The starting design was an 81-residue minibinder against the acetyl-CoA decarbonylase/synthase complex subunit epsilon of Methanocaldococcus jannaschii.

Starting design: SPLFSPEAKALMQRIIDLARGRPESAELQRLADQLEAVREDGRLTRDSQARALILAAEIIDEYGDSIIALVDDWLDAVEAQ

Target: MDERFIAYIPTAGSNVAHAEITSPTLVKMMIRRAKKPILILGENLEENEKELISKLIEKFNLKTIKTPEEMNLMAIMKYLASSDYDLALFTGITYYYLAQAATHLKQFSNVVTISIDKYYQPNTLYSFPNLSKEEYLDYLRKLLEG

This is the structural model for those sequences.
Amino acid sequence: MDERFIAYIPTAGSNVAHAEITSPTLVKMMIRRAKKPILILGENLEENEKELISKLIEKFNLKTIKTPEEMNLMAIMKYLASSDYDLALFTGITYYYLAQAATHLKQFSNVVTISIDKYYQPNTLYSFPNLSKEEYLDYLRKLLEG
Amino acid sequence: SPLFSPEAKALMQRIIDLARGRPESAELQRLADQLEAVREDGRLTRDSQARALILAAEIIDEYGDSIIALVDDWLDAVEAQ
Repeated sequence: MDERFIAYIPTAGSNVAHAEITSPTLVKMMIRRAKKPILILGENLEENEKELISKLIEKFNLKTIKTPEEMNLMAIMKYLASSDYDLALFTGITYYYLAQAATHLKQFSNVVTISIDKYYQPNTLYSFPNLSKEEYLDYLRKLLEG
Repeated sequence: SPLFSPEAKALMQRIIDLARGRPESAELQRLADQLEAVREDGRLTRDSQARALILAAEIIDEYGDSIIALVDDWLDAVEAQ
């Protein structure tokens, strides 16, 4: 049973957080230009999505950390903030956990953060828009082109 | 606050000019208008850099892959600042 939900997380005393809406073309460009990209991979993915993500990891030779299996999400954010990674991609992570963790990383580092999930994440710098399951598969396939 | 360098603004103008060269594409003209607004504002912030890059990627999607090298040149110019 899919228990995912979408939550709105406003910042206190300010405008609503907004990620720039990105595309597969821009994400591929950012990955290619990054000196040290990393993928933070959660468990909330369907099997066909996992297969495409695995191909993406192989295509770009991405360093990957599985959360929470290998490292809890907040520990990952603290690690990235003191590291030389310059680009962090996120997918498969429960929405509100990522929102809190991404806000921390944004405040304390210059790491470029991109959500490549099917649900819009306002607390990363870039995010895919809200996508249907089929649109998300198309986005992932487009990341694999070229 | 920092500004886009003259080199970065010139490269943005070249991207805009290529999009303007296809006046029959209403989508390219819309994208060019938006990129021009970012260039004219001129401020280099995390948000303006992100917006310009998103627009450039959308222009690549609509125009074709032949301008990817120009977008890379722009990114190099911004990163050199």

The binder's helix 3 lay across target Glu20, Thr25, Leu26 and Met29, while helix 4 met target Met29 and surrounded target Arg33 with acidic side chains. All structures and binding changes described here were computed, and none was checked by experiment.

## Variant 1

Asp61→Glu lengthened a helix 3 residue that hydrogen-bonded to target Thr25. Predicted affinity fell, and the start remained the working design. The complex could not be modelled reliably, so no contacts explained the loss.

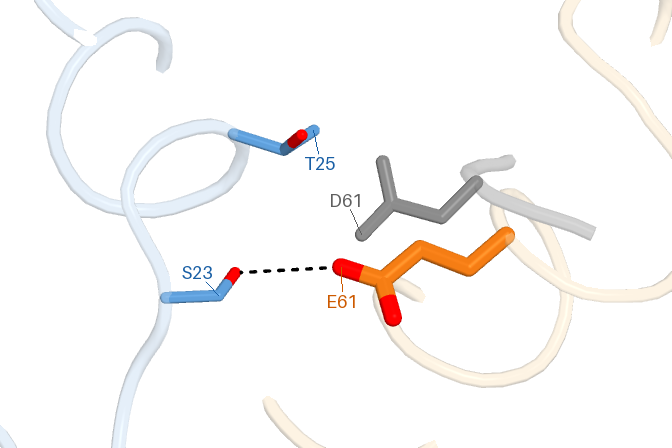
Asp61→Glu beside target Ser23 and Thr25, with the old side chain gray, the new one orange and target residues blue. Here and below, any dashes link polar atoms that lie close in one sampled model; the discussion ignores those that don't recur across predictions.

## Variant 2

Asp47→Arg, Ile54→Val and Asp61→Glu came together on helix 3. Asp47 had sat near the like-charged target Glu20, Ile54 against it, and Asp61 on target Thr25. Predicted binding was stronger, and this became the working design. Arg47 met target Ala17, Val54 added target Tyr126, and Glu61 kept the hydrogen bond. Relief of charge repulsion may have helped, but the swaps' contributions were not separated.

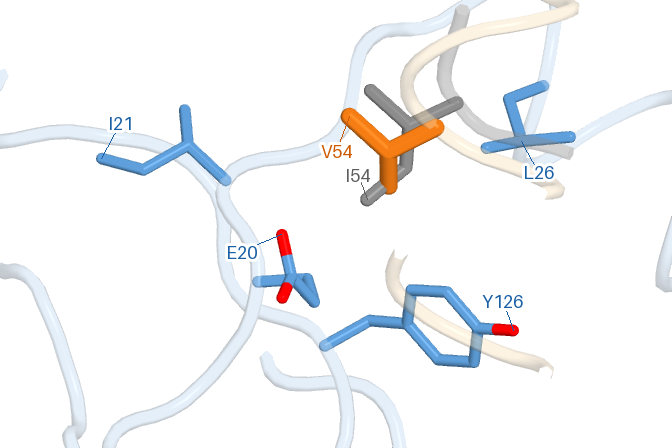
Ile54→Val among target Glu20, Ile21, Leu26 and Tyr126.

## Variant 3

Arg51→Leu on helix 3 and Asp72→Gln on helix 4 replaced salt-bridge partners of target Glu20 and of target Arg32 and Arg33, respectively. The pair weakened predicted binding. Leu51 still touched Glu20 and Gln72 hydrogen-bonded to Arg33, but neutral contacts probably could not replace the charge pairs.

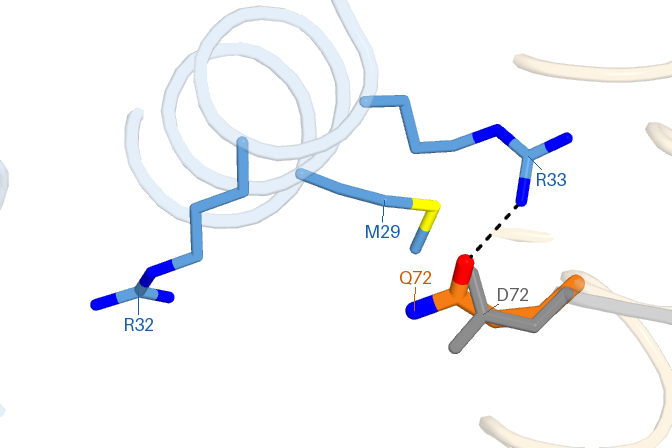
Asp72→Gln near target Met29, Arg32 and Arg33.

## Variant 4

Leu75→Met changed a helix 4 residue resting against target Arg33. Predicted affinity rose, and the swap was kept. Met75 held the same contact, and binder Ile60 gained one with target Met29. The more flexible methionine may have let the helices settle better.

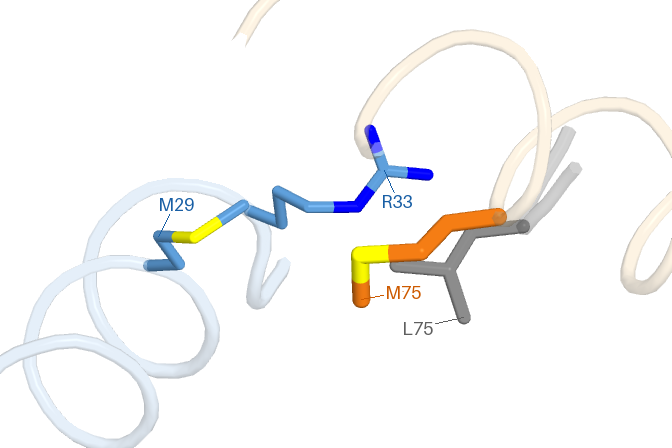
Leu75→Met beside target Met29 and Arg33.

## Variant 5

Val54→Thr altered a contact with target Ile21 and Tyr126, while Asp76→Tyr replaced a helix 4 salt bridge to target Arg33. Predicted binding was far weaker. Thr54 only grazed its neighbours, and Tyr76 lay against Arg33 without a complementary charge. Either loss could have contributed.

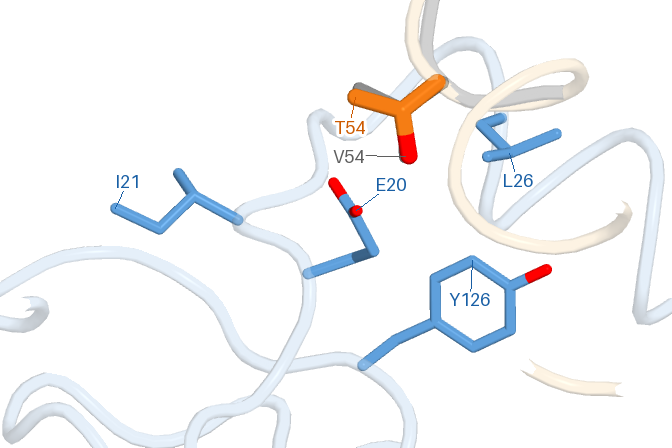
Val54→Thr among target Glu20, Ile21, Leu26 and Tyr126.

## Variant 6

Val54→Ala trimmed the side chain touching target Ile21 and Tyr126. Predicted affinity was essentially unchanged, and valine stayed. Ala54 leaned on target Glu20 instead, suggesting that valine's bulk was dispensable.

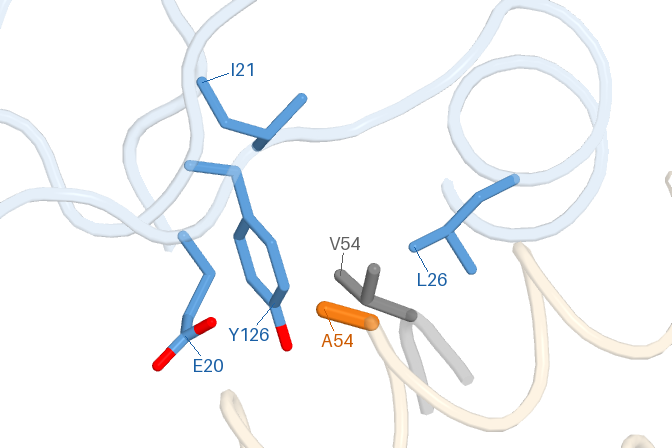
Val54→Ala among target Glu20, Ile21, Leu26 and Tyr126.

## Variant 7

Ala50→Lys changed a helix 3 residue nestled against target Glu20, Leu125 and Tyr126. Predicted affinity fell sharply. The binder shifted, with Lys50 reaching target Asp2, Arg4 and Phe5. Although it formed a salt bridge with Glu20, lysine was probably too large for the original site.

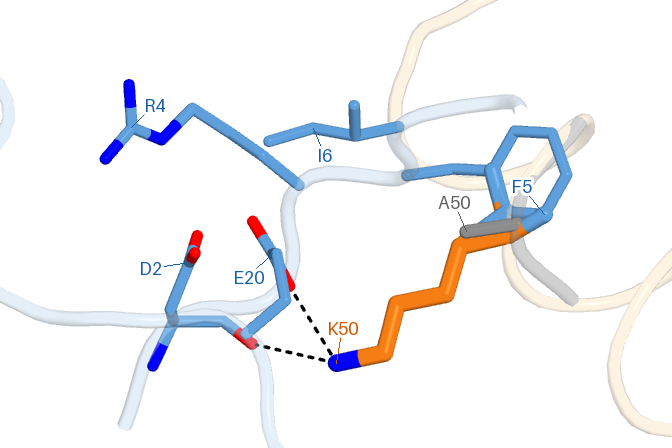
Ala50→Lys near target Asp2, Arg4, Phe5 and Glu20, with the old binder laid onto the new pose.

## Variant 8

Arg51→His, Leu53→Met and Val71→Leu changed residues that met target Glu20, Leu26 and Met29, respectively. Binding was predicted to be weaker. Met53 added target Met30 and Leu71 stayed on Met29, while His51 traded the salt bridge for a hydrogen bond. That trade was a plausible cause, though not an isolated one.

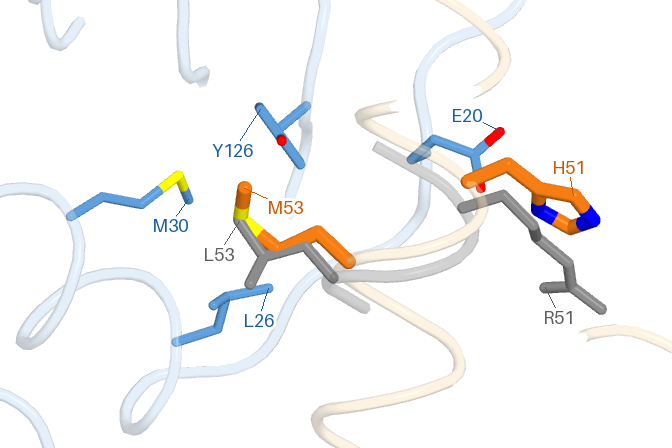
Leu53→Met and Arg51→His near target Glu20, Leu26, Met30 and Tyr126.

## Variant 9

Asp72→Val removed an acid paired with target Arg33. Predicted affinity dropped. Val72 scarcely reached target Met29 or Arg33, so the salt bridge was apparently lost with little packing in return.

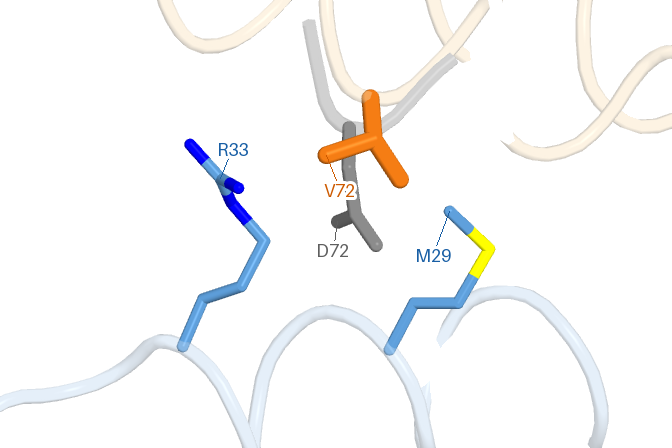
Asp72→Val beside target Met29 and Arg33.

## Variant 10

Arg47→Lys, Val54→Ser and Asp72→Phe replaced, in order, a hydrogen bond to the target's His18 backbone, packing against its Ile21 and Tyr126, and a salt bridge to its Arg33. Predicted binding weakened. Ser54 hydrogen-bonded to target Glu20 and Ile21, and Phe72 covered target Met29, Arg32 and Arg33, but Lys47 made little contact. The lost bonds probably outweighed the gains.

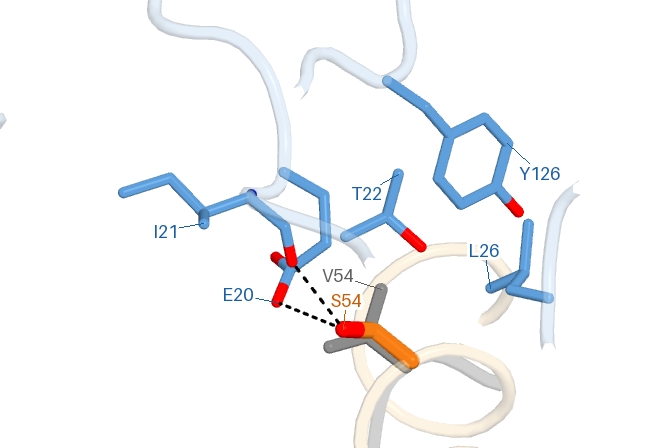
Val54→Ser among target Glu20, Ile21, Thr22 and Tyr126.

## Variant 11

Ile60→Gln put an amide where helix 3 touched target Met29. The fall in predicted affinity was large. Gln60 still met Met29, and binder Arg30 and Gln34 gained contacts near the target's N-terminus. A polar group likely suited the hydrophobic methionine poorly, though the contacts alone did not explain so large a loss.

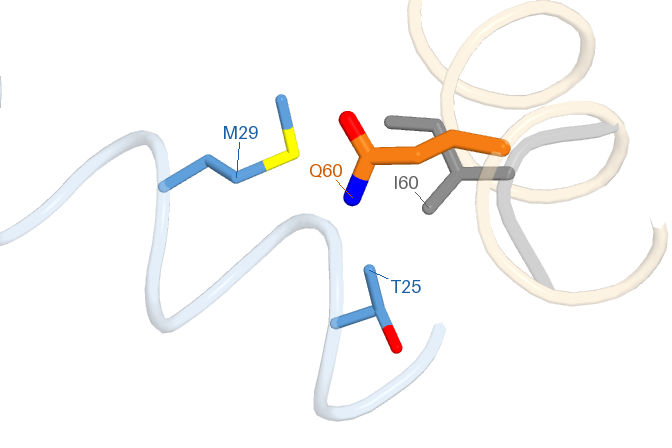
Ile60→Gln beside target Thr25 and Met29.

## Variant 12

Leu53→Asn changed a helix 3 contact with target Leu26, and Glu79→Asp shortened a helix 4 acid paired with target Arg33. Predicted binding was far stronger, and both swaps entered the working design. Both contacts survived, Asn53 added a hydrogen bond to target Tyr126, and binder Val54 and Met75 reached target Thr22 and Met29, respectively. The new bond and closer fit may explain the gain, but neither swap was tested alone.

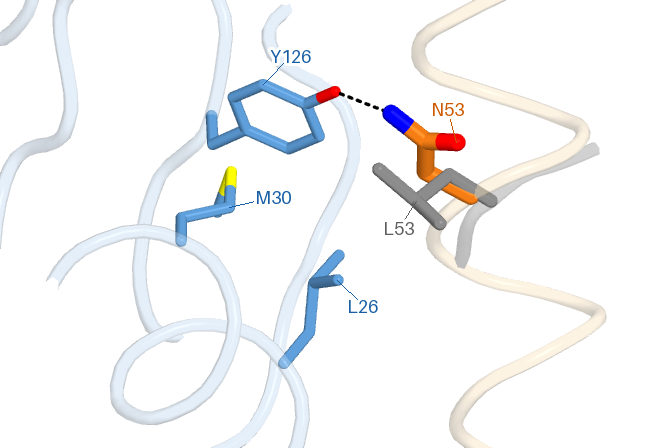
Leu53→Asn near target Leu26, Met30 and Tyr126.

## Variant 13

Arg46→Gln and Val54→Asn were combined on helix 3. Arg46 had hydrogen-bonded to the target backbone at Ser109, Asn110 and Val111, and Val54 had touched target Ile21, Thr22, Leu26 and Tyr126. Predicted affinity held about level, and neither swap was kept. Gln46 moved to target Leu125, while Asn54 hydrogen-bonded to target Glu20, Ile21 and Thr22, possibly offsetting the lost arginine.

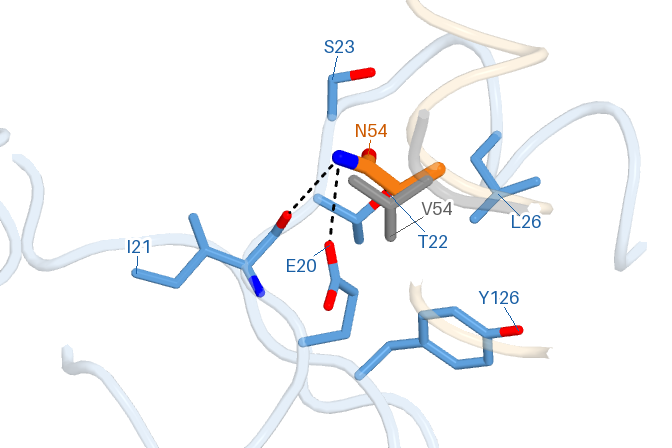
Val54→Asn among target Glu20, Ile21, Thr22 and Tyr126.

## Variant 14

Arg47→Asp, at the residue bonded to the target's His18 backbone, accompanied Val54→Asn, at the contact spanning target Ile21 and Tyr126. Predicted binding was about the same, so the working design stood. Asp47 hardly touched the target, and Asn54 repeated its hydrogen bonds. Either these compensated, or Arg47 mattered little here.

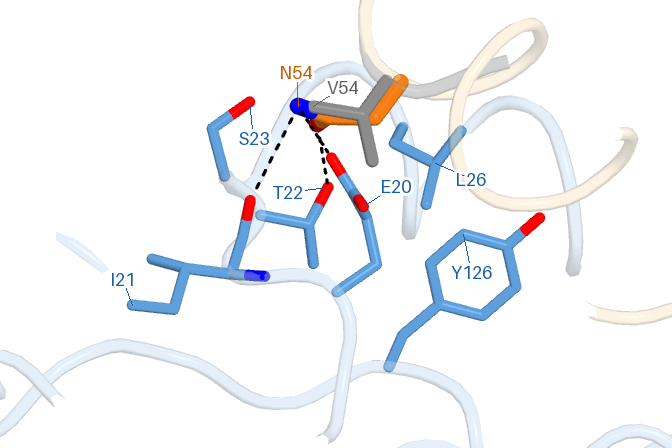
Val54→Asn beside target Glu20, Ile21, Thr22 and Leu26.

## Variant 15

Arg47→Gln and Ile60→Met altered contacts with the target's His18 backbone and Met29. No clear change in predicted affinity followed, and neither was adopted. Gln47 kept the backbone bond and added one to target Glu20, perhaps balancing the looser contact of Met60.

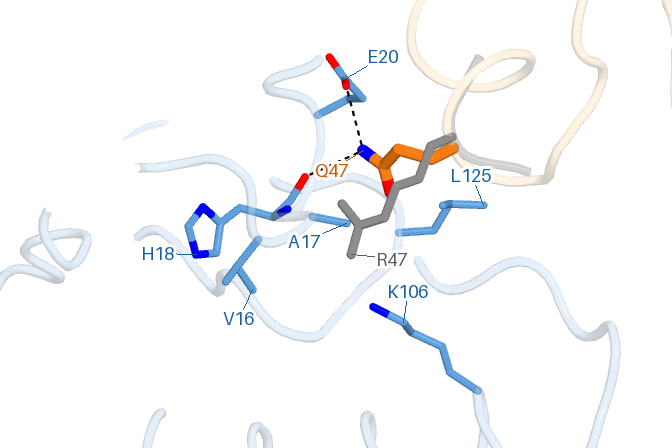
Arg47→Gln near target Ala17, His18 and Glu20.

## Variant 16

Arg46→Leu replaced the residue bonded to the target's Ser109–Val111 backbone, and Asp72→Glu lengthened a partner of target Arg33. Predicted affinity fell. Leu46 merely brushed target Leu125, and Glu72 lay against target Met29 without the salt bridge. Both lost polar interactions may have counted.

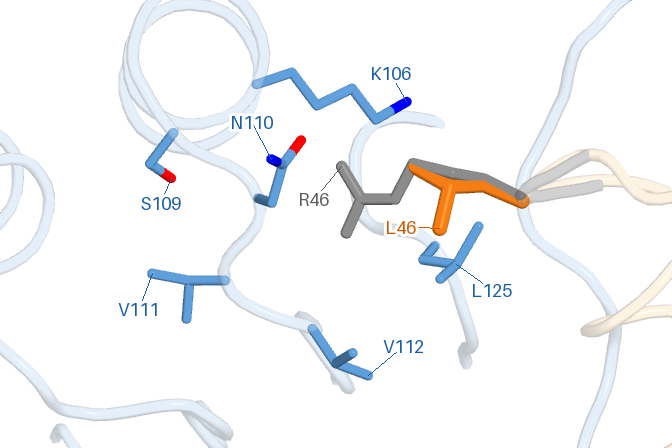
Arg46→Leu near target Ser109, Asn110, Val111 and Leu125.

## Variant 17

Arg46→Phe changed the same loop-binding residue, and Ala57→Thr enlarged a helix 3 contact with target Leu26. Predicted binding was weaker. Thr57 added target Thr25, while Phe46 rested on target Asn110 without hydrogen bonds. Their absence, or crowding at binder position 57, could account for the result.

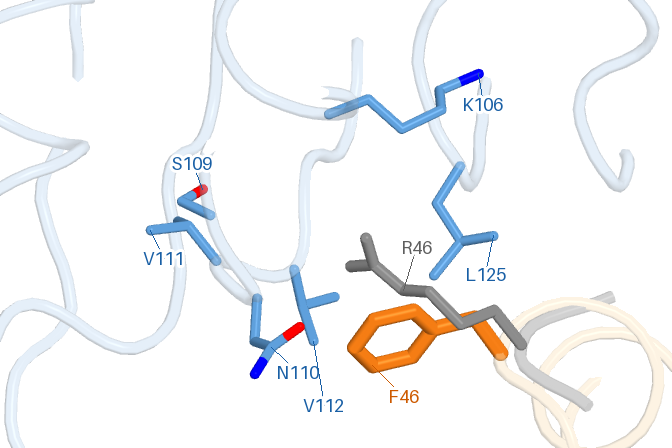
Arg46→Phe near target Ser109, Asn110 and Val111.

## The resulting design

Variant 12 was the best overall, with far stronger predicted binding than the start. It carried Asp47→Arg, Leu53→Asn, Ile54→Val, Asp61→Glu, Leu75→Met and Glu79→Asp, and its interface was modelled with confidence.

Final design: SPLFSPEAKALMQRIIDLARGRPESAELQRLADQLEAVREDGRLTRRSQARANVLAAEIIEEYGDSIIALVDDWMDAVDAQ

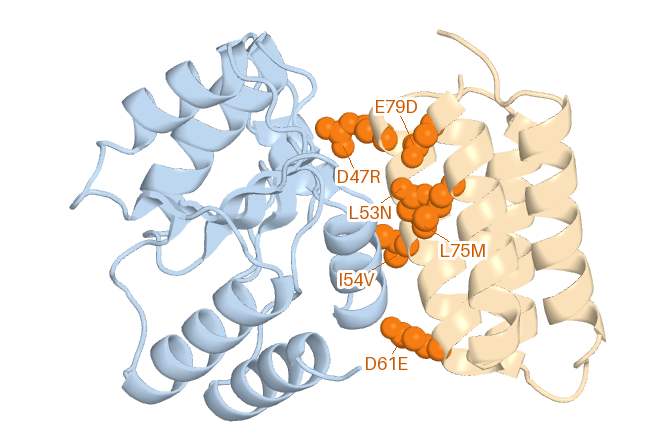
The final complex, with the target pale blue, the binder pale orange and side chains that differ from the start as orange spheres.

On binder helix 3, the predictions favored Arg46 against the target's Ser109–Val111 backbone, a small Ala50, Arg51 paired with target Glu20, Asn53 bonded to target Tyr126, and a hydrophobic residue at 60 facing target Met29. Support for positions 46, 51 and 53 came only from combined swaps. Positions 47 and 54 accepted several side chains, and Glu61 was unfavorable alone but was retained in combination.

On helix 4, the predictions favored Met75 across target Met29 and Arg33, with aspartates at 72, 76 and 79 around that arginine. They argued against a long, charged residue at 50, a polar amide at 60, and variants that gave up salt bridges to target Glu20 or Arg33.